Substitutions in a nanobody directed at a Sphingomonadales integrase DNA-binding domain-containing protein

The target was an integrase DNA-binding domain-containing protein from Sphingomonadales.

Target sequence: MPLKELEVRYASRRSKDYKLGDGGGLYLLVRPTGSRLWRMKYRFDGKEKLLSFGRYPEVTLAEARLRRAEAKLALARGEDPGPRAAVL

Starting nanobody, numbered sequentially along the chain: QWQLVESGGGLVQAGGSLRLSCTASGFTFSLYIMGWYRQTAGNEREWVAFILRTGITYYADSVKGRFTISRDNAKNTVYLQMNSLKPEDTAVYYCAAMQFLGSTLIKYWGQGTPVTVSS

The predicted pose of the binder on its target:
Amino acid sequence: MPLKELEVRYASRRSKDYKLGDGGGLYLLVRPTGSRLWRMKYRFDGKEKLLSFGRYPEVTLAEARLRRAEAKLALARGEDPGPRAAVL
Amino acid sequence: QWQLVESGGGLVQAGGSLRLSCTASGFTFSLYIMGWYRQTAGNEREWVAFILRTGITYYADSVKGRFTISRDNAKNTVYLQMNSLKPEDTAVYYCAAMQFLGSTLIKYWGQGTPVTVSS
């Protein structure tokens, strides 16, 4: 069920929110405003939780998949993949 | 104050090899995901390879098996070894340093290094 780049690029708004799934909890949320937002559902400590990965096209499909991969590695180590501060 | 400087681009015949380097300064290199992107004229910049802080790598299908990304945190340098080059690999190659801050993907770009693969 992985998304194709064209499905993401041409996902158009509808009257209500809808989701396009990429698997592994990652999906693109399409808002009635036309905003396309990357989200990932996951479980941690028995609770269902949600990560936001930013907006398409500023965050591409490949980059959203990269964030999912990073989150899955954290989960495999028993860590919550929640947000972190940038270090500069 | 941060900088990414690519090098190693040039002209090469099809079937040849090049090694690109990207040296970083002004930030803590070991804390960033590093990547290579490429861009041809009139097209969007496309992803080529990523290397996570842990060293795990990901490749675009078009380069898998031919390109290898690696990093040397002691030298603040990321590399792209490009083997079995094809004319369609011709592009300007950009180094990127990336970090997720909450829902924001922060990207820092180099200036690019041109690669031309002739038939």
């Amino acid at each position: 069920m992985p998304l194709k780049e064209l499905e993401v690029r041409y996902a158009s708004r509808r009257s209500k929110d809808y989701k396009l799934g990429d698997g592994g909890g990652l999906y693109l949320l399409v808002r009635p405003t036309g905003s396309r937002l990357w989200r990932m559902k996951y479980r941690f400590d028995g609770k269902e939780k949600l990560l936001s990965f930013g907006r398409y096209p500023e965050v591409t499909l490949a980059e959203a998949r990269l964030r999912r991969a990073e989150a899955k590695l954290a989960l495999a180590r028993g860590e919550d993949p929640g947000p972190r501060a940038a270090v500069l | 104050q941060w900088q990414l400087v690519e090098s190693g681009g040039g002209l090469v015949q099809a079937g040849g090899s090049l090694r690109l380097s990207c040296t970083a300064s002004g930030f803590t290199f070991s804390l960033y995901i590093m990547g290579w992107y490429r861009q041809t004229a009139g097209n969007e910049r496309e992803w080529v390879a990523f290397i996570l802080r842990t060293g795990i790598t990901y490749y675009a299908d078009s380069v898998k098996g031919r390109f290898t990304i690696s990093r040397d945190n002691a030298k603040n340098t990321v590399y792209l070894q490009m083997n079995s080059l094809k004319p369609e690999d011709t592009a300007v190659y950009y180094c990127a340093a990336m970090q997720f801050l909450g829902s924001t993907l922060i990207k820092y770009w180099g200036q690019g290094t041109p690669v031309t693969v002739s038939s």

All structures and outcomes reported here were computed rather than measured, and real binding may differ.

(1) Compared with the starting design, F100W in the binder's CDR3 was predicted to bind better. The phenylalanine had rested against target R67. Tryptophan kept that contact, extended it to E63 on the same helix, and formed a hydrogen bond to the backbone of target F53. The indole probably suited this site because it offers both a broader face and an NH donor, which phenylalanine lacks. F100W was carried forward.

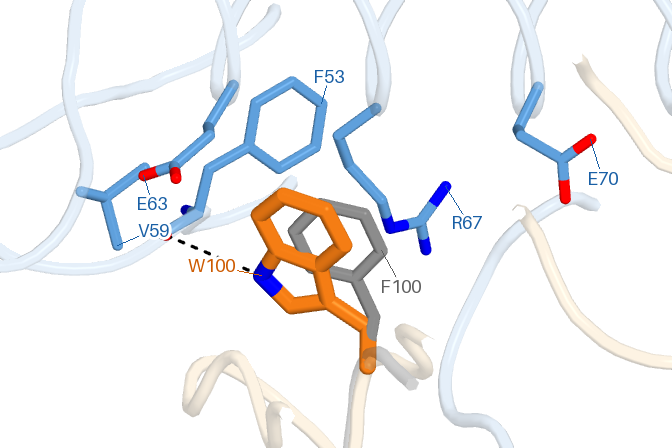
F100W beside target F53, E63 and R67, with the old side chain in gray, the new one in orange and target residues in blue. Each close-up shows one of several predicted models, with close polar atoms joined by dashes; some don't hold up in repeat predictions, and the text doesn't count them.

(2) For F50V/L101S/S103R, spanning CDR2 and CDR3, the predicted verdict was much poorer binding than in the best design so far. Binder F50 had covered target A62 and L66, L101 had touched target A86, and S103 had lain against target S52 while hydrogen bonding, backbone to backbone, with target G54. The variant could not be placed reliably on the target. Lost aromatic packing or crowding by arginine might have been responsible, but the substitutions were not tested separately.

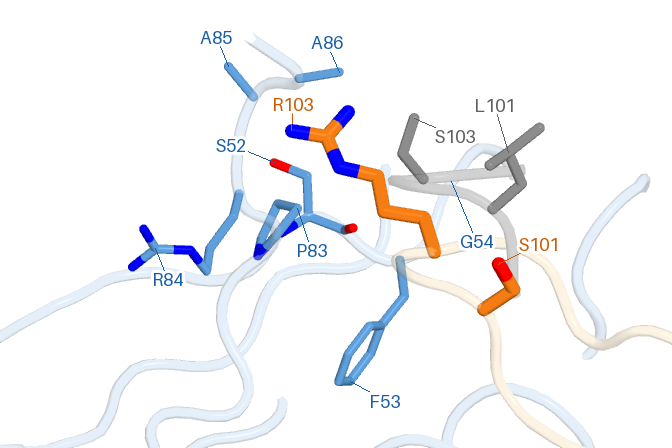
S103R and L101S with target S52, F53, G54 and P83 to A86.

(3) W100I in CDR3 was predicted to disfavor complex formation strongly. Isoleucine touched target R67 and E70 but gave up the hydrogen bond to target F53 and the packing against E63. The binder shifted, gaining a backbone hydrogen bond between its S103 and target R67 while its Y58 left target L66. A short, branched side chain apparently could not stand in for a flat ring, despite being hydrophobic.

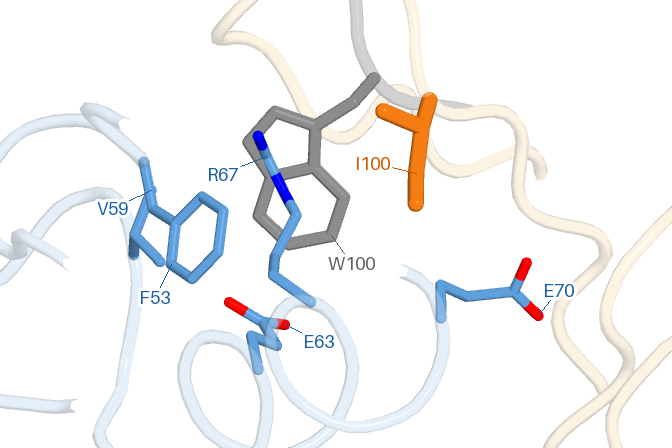
W100I with target F53, E63, R67 and E70.

(4) Relative to the best design so far, Q99R in CDR3 seemed to favor complex formation in the model, and it was retained. Glutamine had contacted target A86 and hydrogen bonded to the backbone of V87, whereas arginine found no lasting partner. Elsewhere, binder E44 regained a salt bridge to target R9 seen in the starting design, binder R53 no longer lay near the like-charged target R84, and binder L101 left target A86. The benefit may therefore have been indirect, arising from better charge pairing across the interface.

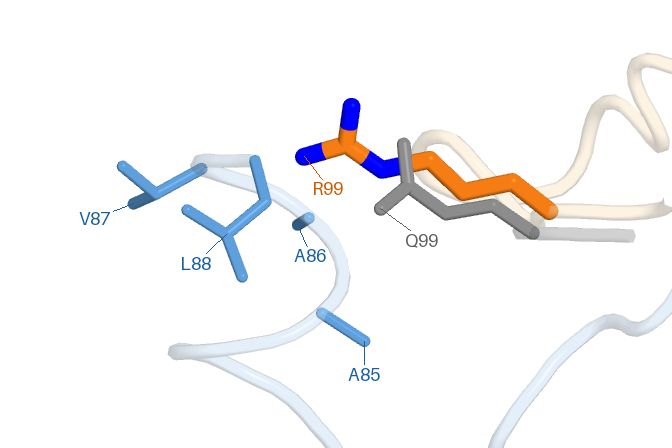
Q99R with target A85, A86, V87 and L88.

(5) After W100D in CDR3, predicted binding of the target deteriorated sharply. Tryptophan had packed against target F53, E63 and R67 in addition to making its hydrogen bond, and with aspartate no dependable complex emerged. This small carboxylate could presumably neither fill the site nor donate to the backbone, and it would have brought negative charge close to target E63.

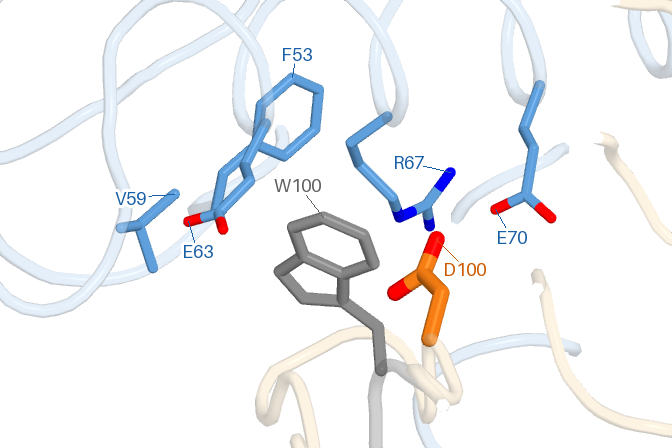
W100D, laid onto the earlier design's pose, with target F53, E63 and R67.

(6) Set against the best design so far, L101F in CDR3 was predicted to be equivalent. Neither the leucine nor the phenylalanine held a persistent contact with the target, so the larger ring apparently had nothing to engage. Leucine was kept.

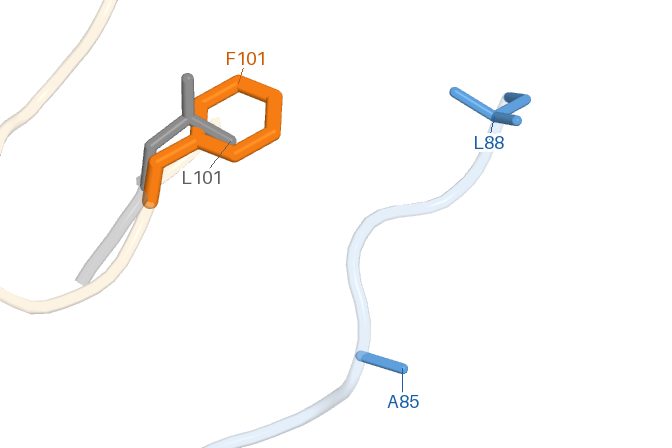
L101F with target A85 and L88.

(7) The computed verdict on I33W/Y58F/S103N, one substitution in each CDR, was weaker binding. Binder W33 kept the isoleucine's contacts with target L66 and E70, and added packing against R67 and a hydrogen bond to E70. Binder F58 still met target L66 and A69, and N103 still met target S52. Elsewhere, binder K107 gained contacts with target E58 and E63, while binder F50 lost target A62. These mostly preserved or added contacts did not explain the decline, and the design was set aside.

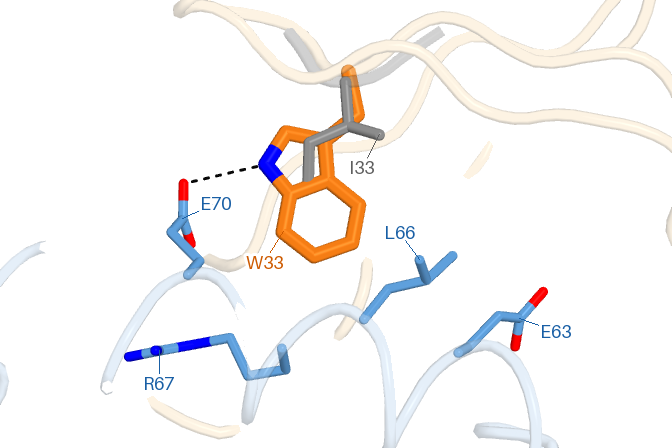
I33W with target E63, L66, R67 and E70.

(8) R53S in CDR2 likely left complex formation unaffected, according to the prediction. The arginine had formed a salt bridge with target E70 in the starting design but by now only grazed it, and serine made no stable contact. The charge appeared to contribute little at this stage, and R53 stayed in place.

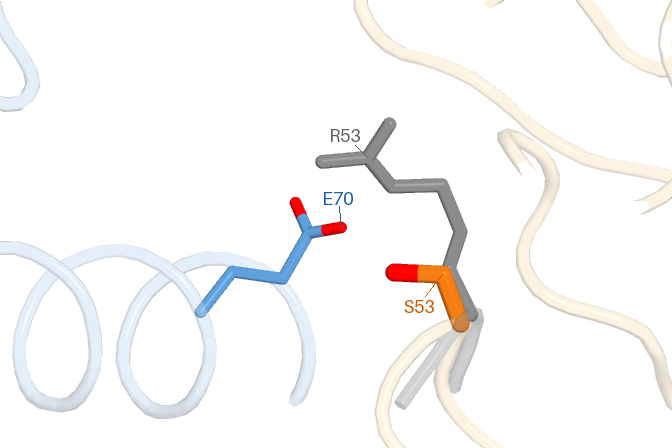
R53S with target E70.

(9) Relative to the best design so far, I33D/R99V/K107Y in CDR1 and CDR3 seemed to disfavor the modelled complex greatly. Binder I33 had packed against target L66 and E70, K107 had formed a salt bridge with target E63, and R99 had lacked a regular partner. No trustworthy arrangement was found for the variant. Together the substitutions removed two positive charges and added a negative one, which plausibly suited the target's E63 and E70 poorly, although no single change could be blamed.

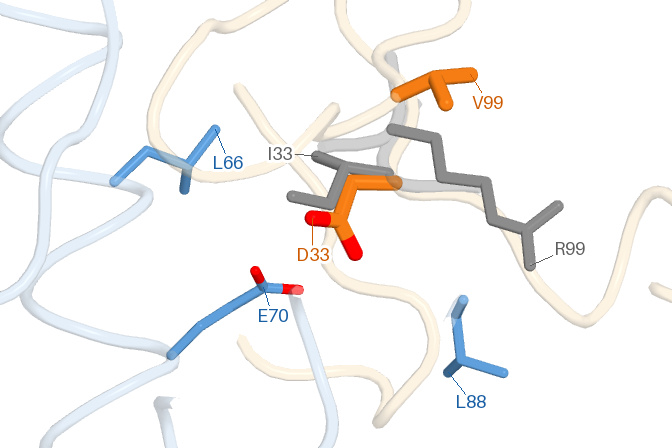
I33D and R99V, laid onto the earlier design's pose, with target L66, E70 and L88.

(10) Following Y58D in CDR2, predicted binding deteriorated. The tyrosine ring had lain across L66 and A69 of the target helix. Aspartate lost both contacts, and a new one between binder F50 and target E63 did not make up for them. This nonpolar patch seemed to call for a ring rather than a short, charged group.

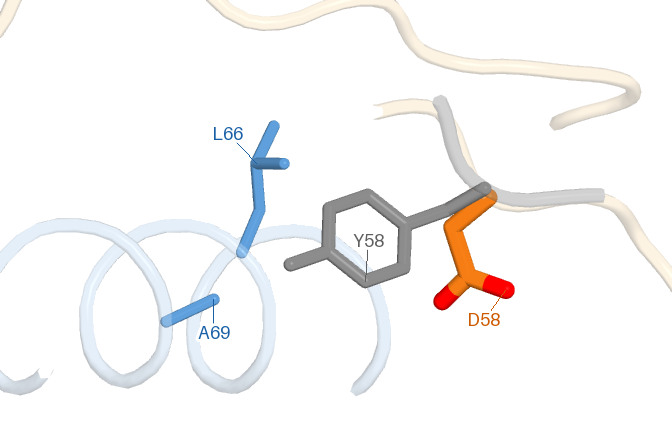
Y58D with target L66 and A69.

(11) Compared with the best design so far, K107N in CDR3 was predicted to bind less well. Lysine had formed a salt bridge with target E63, which the shorter, neutral asparagine scarcely reached. Because this substitution came alone, it suggested that the charge pair made a real contribution within the model.

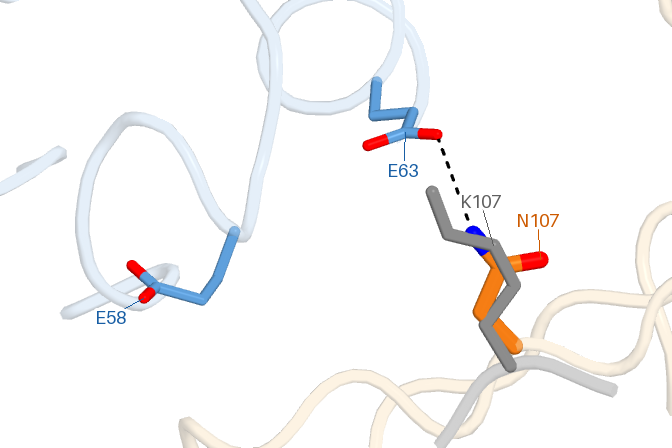
K107N with target E58 and E63.

(12) For W100K in CDR3, the verdict was a large loss of predicted binding. In place of the tryptophan's fit against target F53, E63 and R67, the model gave no convincing binding mode. Lysine might in principle have paired with the target's nearby glutamates, but positive charge on a flexible chain was apparently no replacement for aromatic shape.

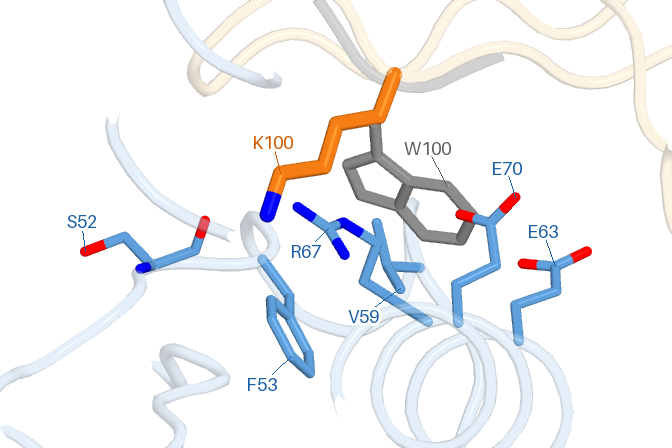
W100K, laid onto the earlier design's pose, with target F53, E63, R67 and E70.

(13) L105V in CDR3 was expected to leave complex formation essentially unchanged. Both side chains rested against target V59, and binder K107 gained a hydrogen bond to the backbone of target E58 without evident benefit. The smaller aliphatic residue seemed sufficient here, but it was not adopted.

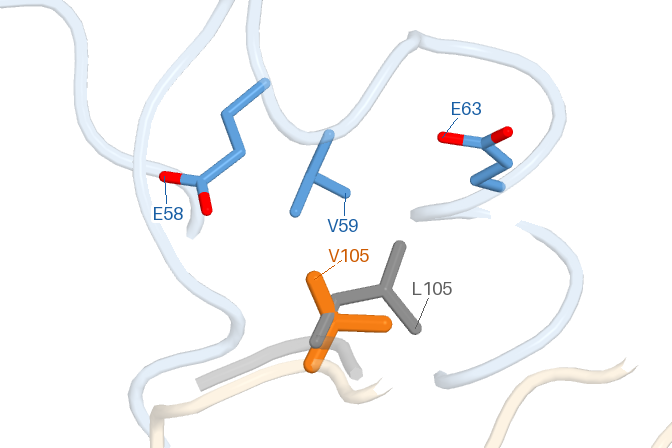
L105V with target E58, V59 and E63.

(14) Relative to the best design so far, T54W/T57P/M98L appeared to favor the modelled complex, and all three substitutions were carried forward. In CDR2, T54 had only brushed target L73 and R77, whereas W54 packed against target E70 and L73. Position 57 of the same loop had no sustained contact before or after, and position 98 in CDR3 remained in marginal contact with target E63 and L66. Fuller coverage of the helix by tryptophan was the most visible change, but proline or leucine could also have helped by shaping the loops, so credit belonged to the set.

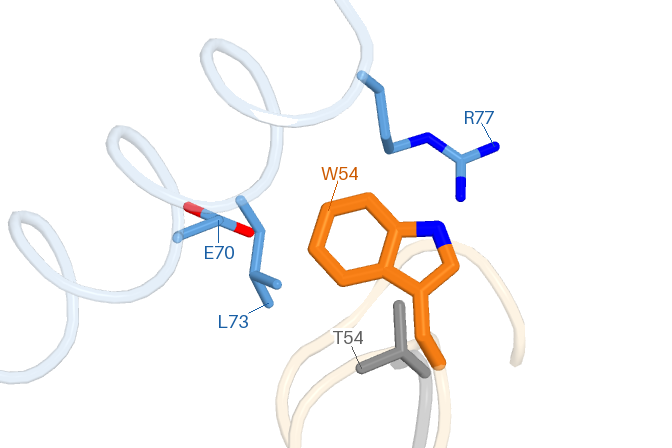
T54W with target E70, L73 and R77.

(15) Predicted binding after I56L in CDR2 remained comparable. Isoleucine had touched target L73, and leucine did not maintain that contact. It thus seemed dispensable, perhaps because binder W54 also covered target L73. Isoleucine was kept.

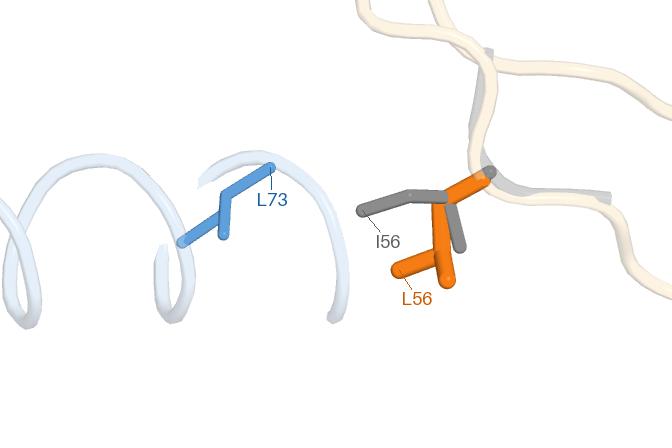
I56L with target L73.

(16) Against the best design so far, I56L/L98N/G102A in CDR2 and CDR3 was predicted to be far worse, and its position on the target was left uncertain. Binder I56 had contacted target L73, while L98 had only skimmed target E63 and L66, and G102 target S52. Since I56L alone had been tolerated, suspicion fell on the CDR3 changes or on the combination. Their slight contacts did not account for so large an effect, though a polar residue at 98 or the loss of glycine's flexibility might have distorted the loop bearing W100.

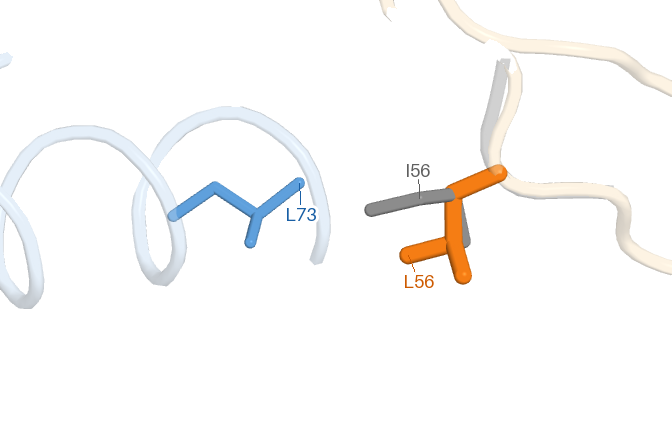
I56L, laid onto the earlier design's pose, with target L73.

(17) The computed verdict on W100E in CDR3 was much weaker binding. The tryptophan's hydrogen bond to target F53 and its packing against F53, E63 and R67 gave way to no well-defined complex. Glutamate's extra length did not rescue what had failed with aspartate, consistent with a site that needs an aromatic ring.

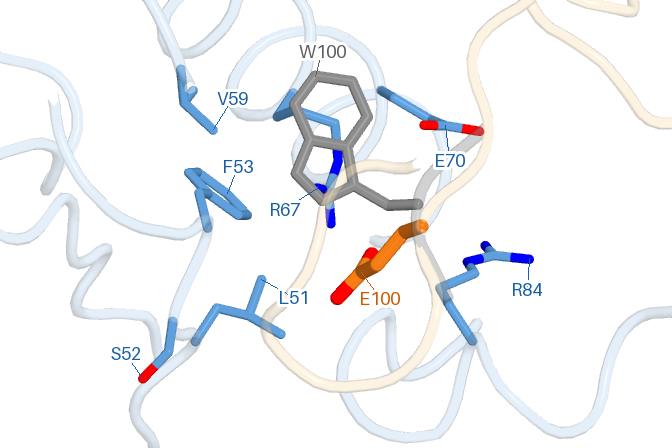
W100E with target F53, V59, R67 and E70.

The best design overall was that of paragraph 14, which carried T54W/T57P/M98L/Q99R/F100W. It was predicted to bind far better than the starting design, and its interface was modelled with confidence.

Final sequence: QWQLVESGGGLVQAGGSLRLSCTASGFTFSLYIMGWYRQTAGNEREWVAFILRWGIPYYADSVKGRFTISRDNAKNTVYLQMNSLKPEDTAVYYCAALRWLGSTLIKYWGQGTPVTVSS

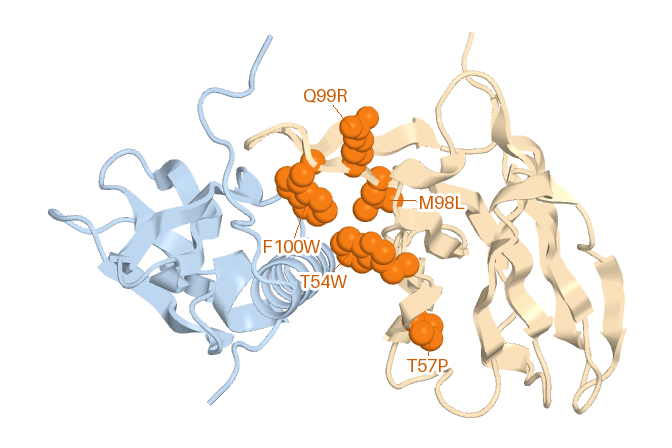
The whole final complex, with the target in pale blue, the binder in pale orange and side chains that differ from the start as orange spheres.

Taken together, the predictions favored a binder that covered the target helix from A62 to L73 with aromatic and aliphatic side chains. The clearest preference was for tryptophan at binder position 100, packed against target F53, E63 and R67 and hydrogen bonded to the F53 backbone. Binder I33, F50, L52 and Y58 surrounded target L66, with binder W47 beside target A62, and of these the ring at 58 was supported by a single substitution. Binder W54, favored in company with P57 and L98, extended the coverage to target E70 and L73.

Around this core, the predictions favored lysine at binder position 107 to pair with target E63, and arginine at 99 despite its lack of direct contact. The modelled interface also included polar links from binder Y37 to target E63, from binder E44 to target R9, and between the backbones of binder S103 and target G54. Binder positions 53, 56, 101 and 105 tolerated the single substitutions tried. The predictions argued against aliphatic or charged residues at 100, aspartate at 58 and loss of the positive charge at 107. Less certainly, because they were tried only in combinations, they also argued against the replacements of I33, F50, G102 and S103, and against asparagine at 98.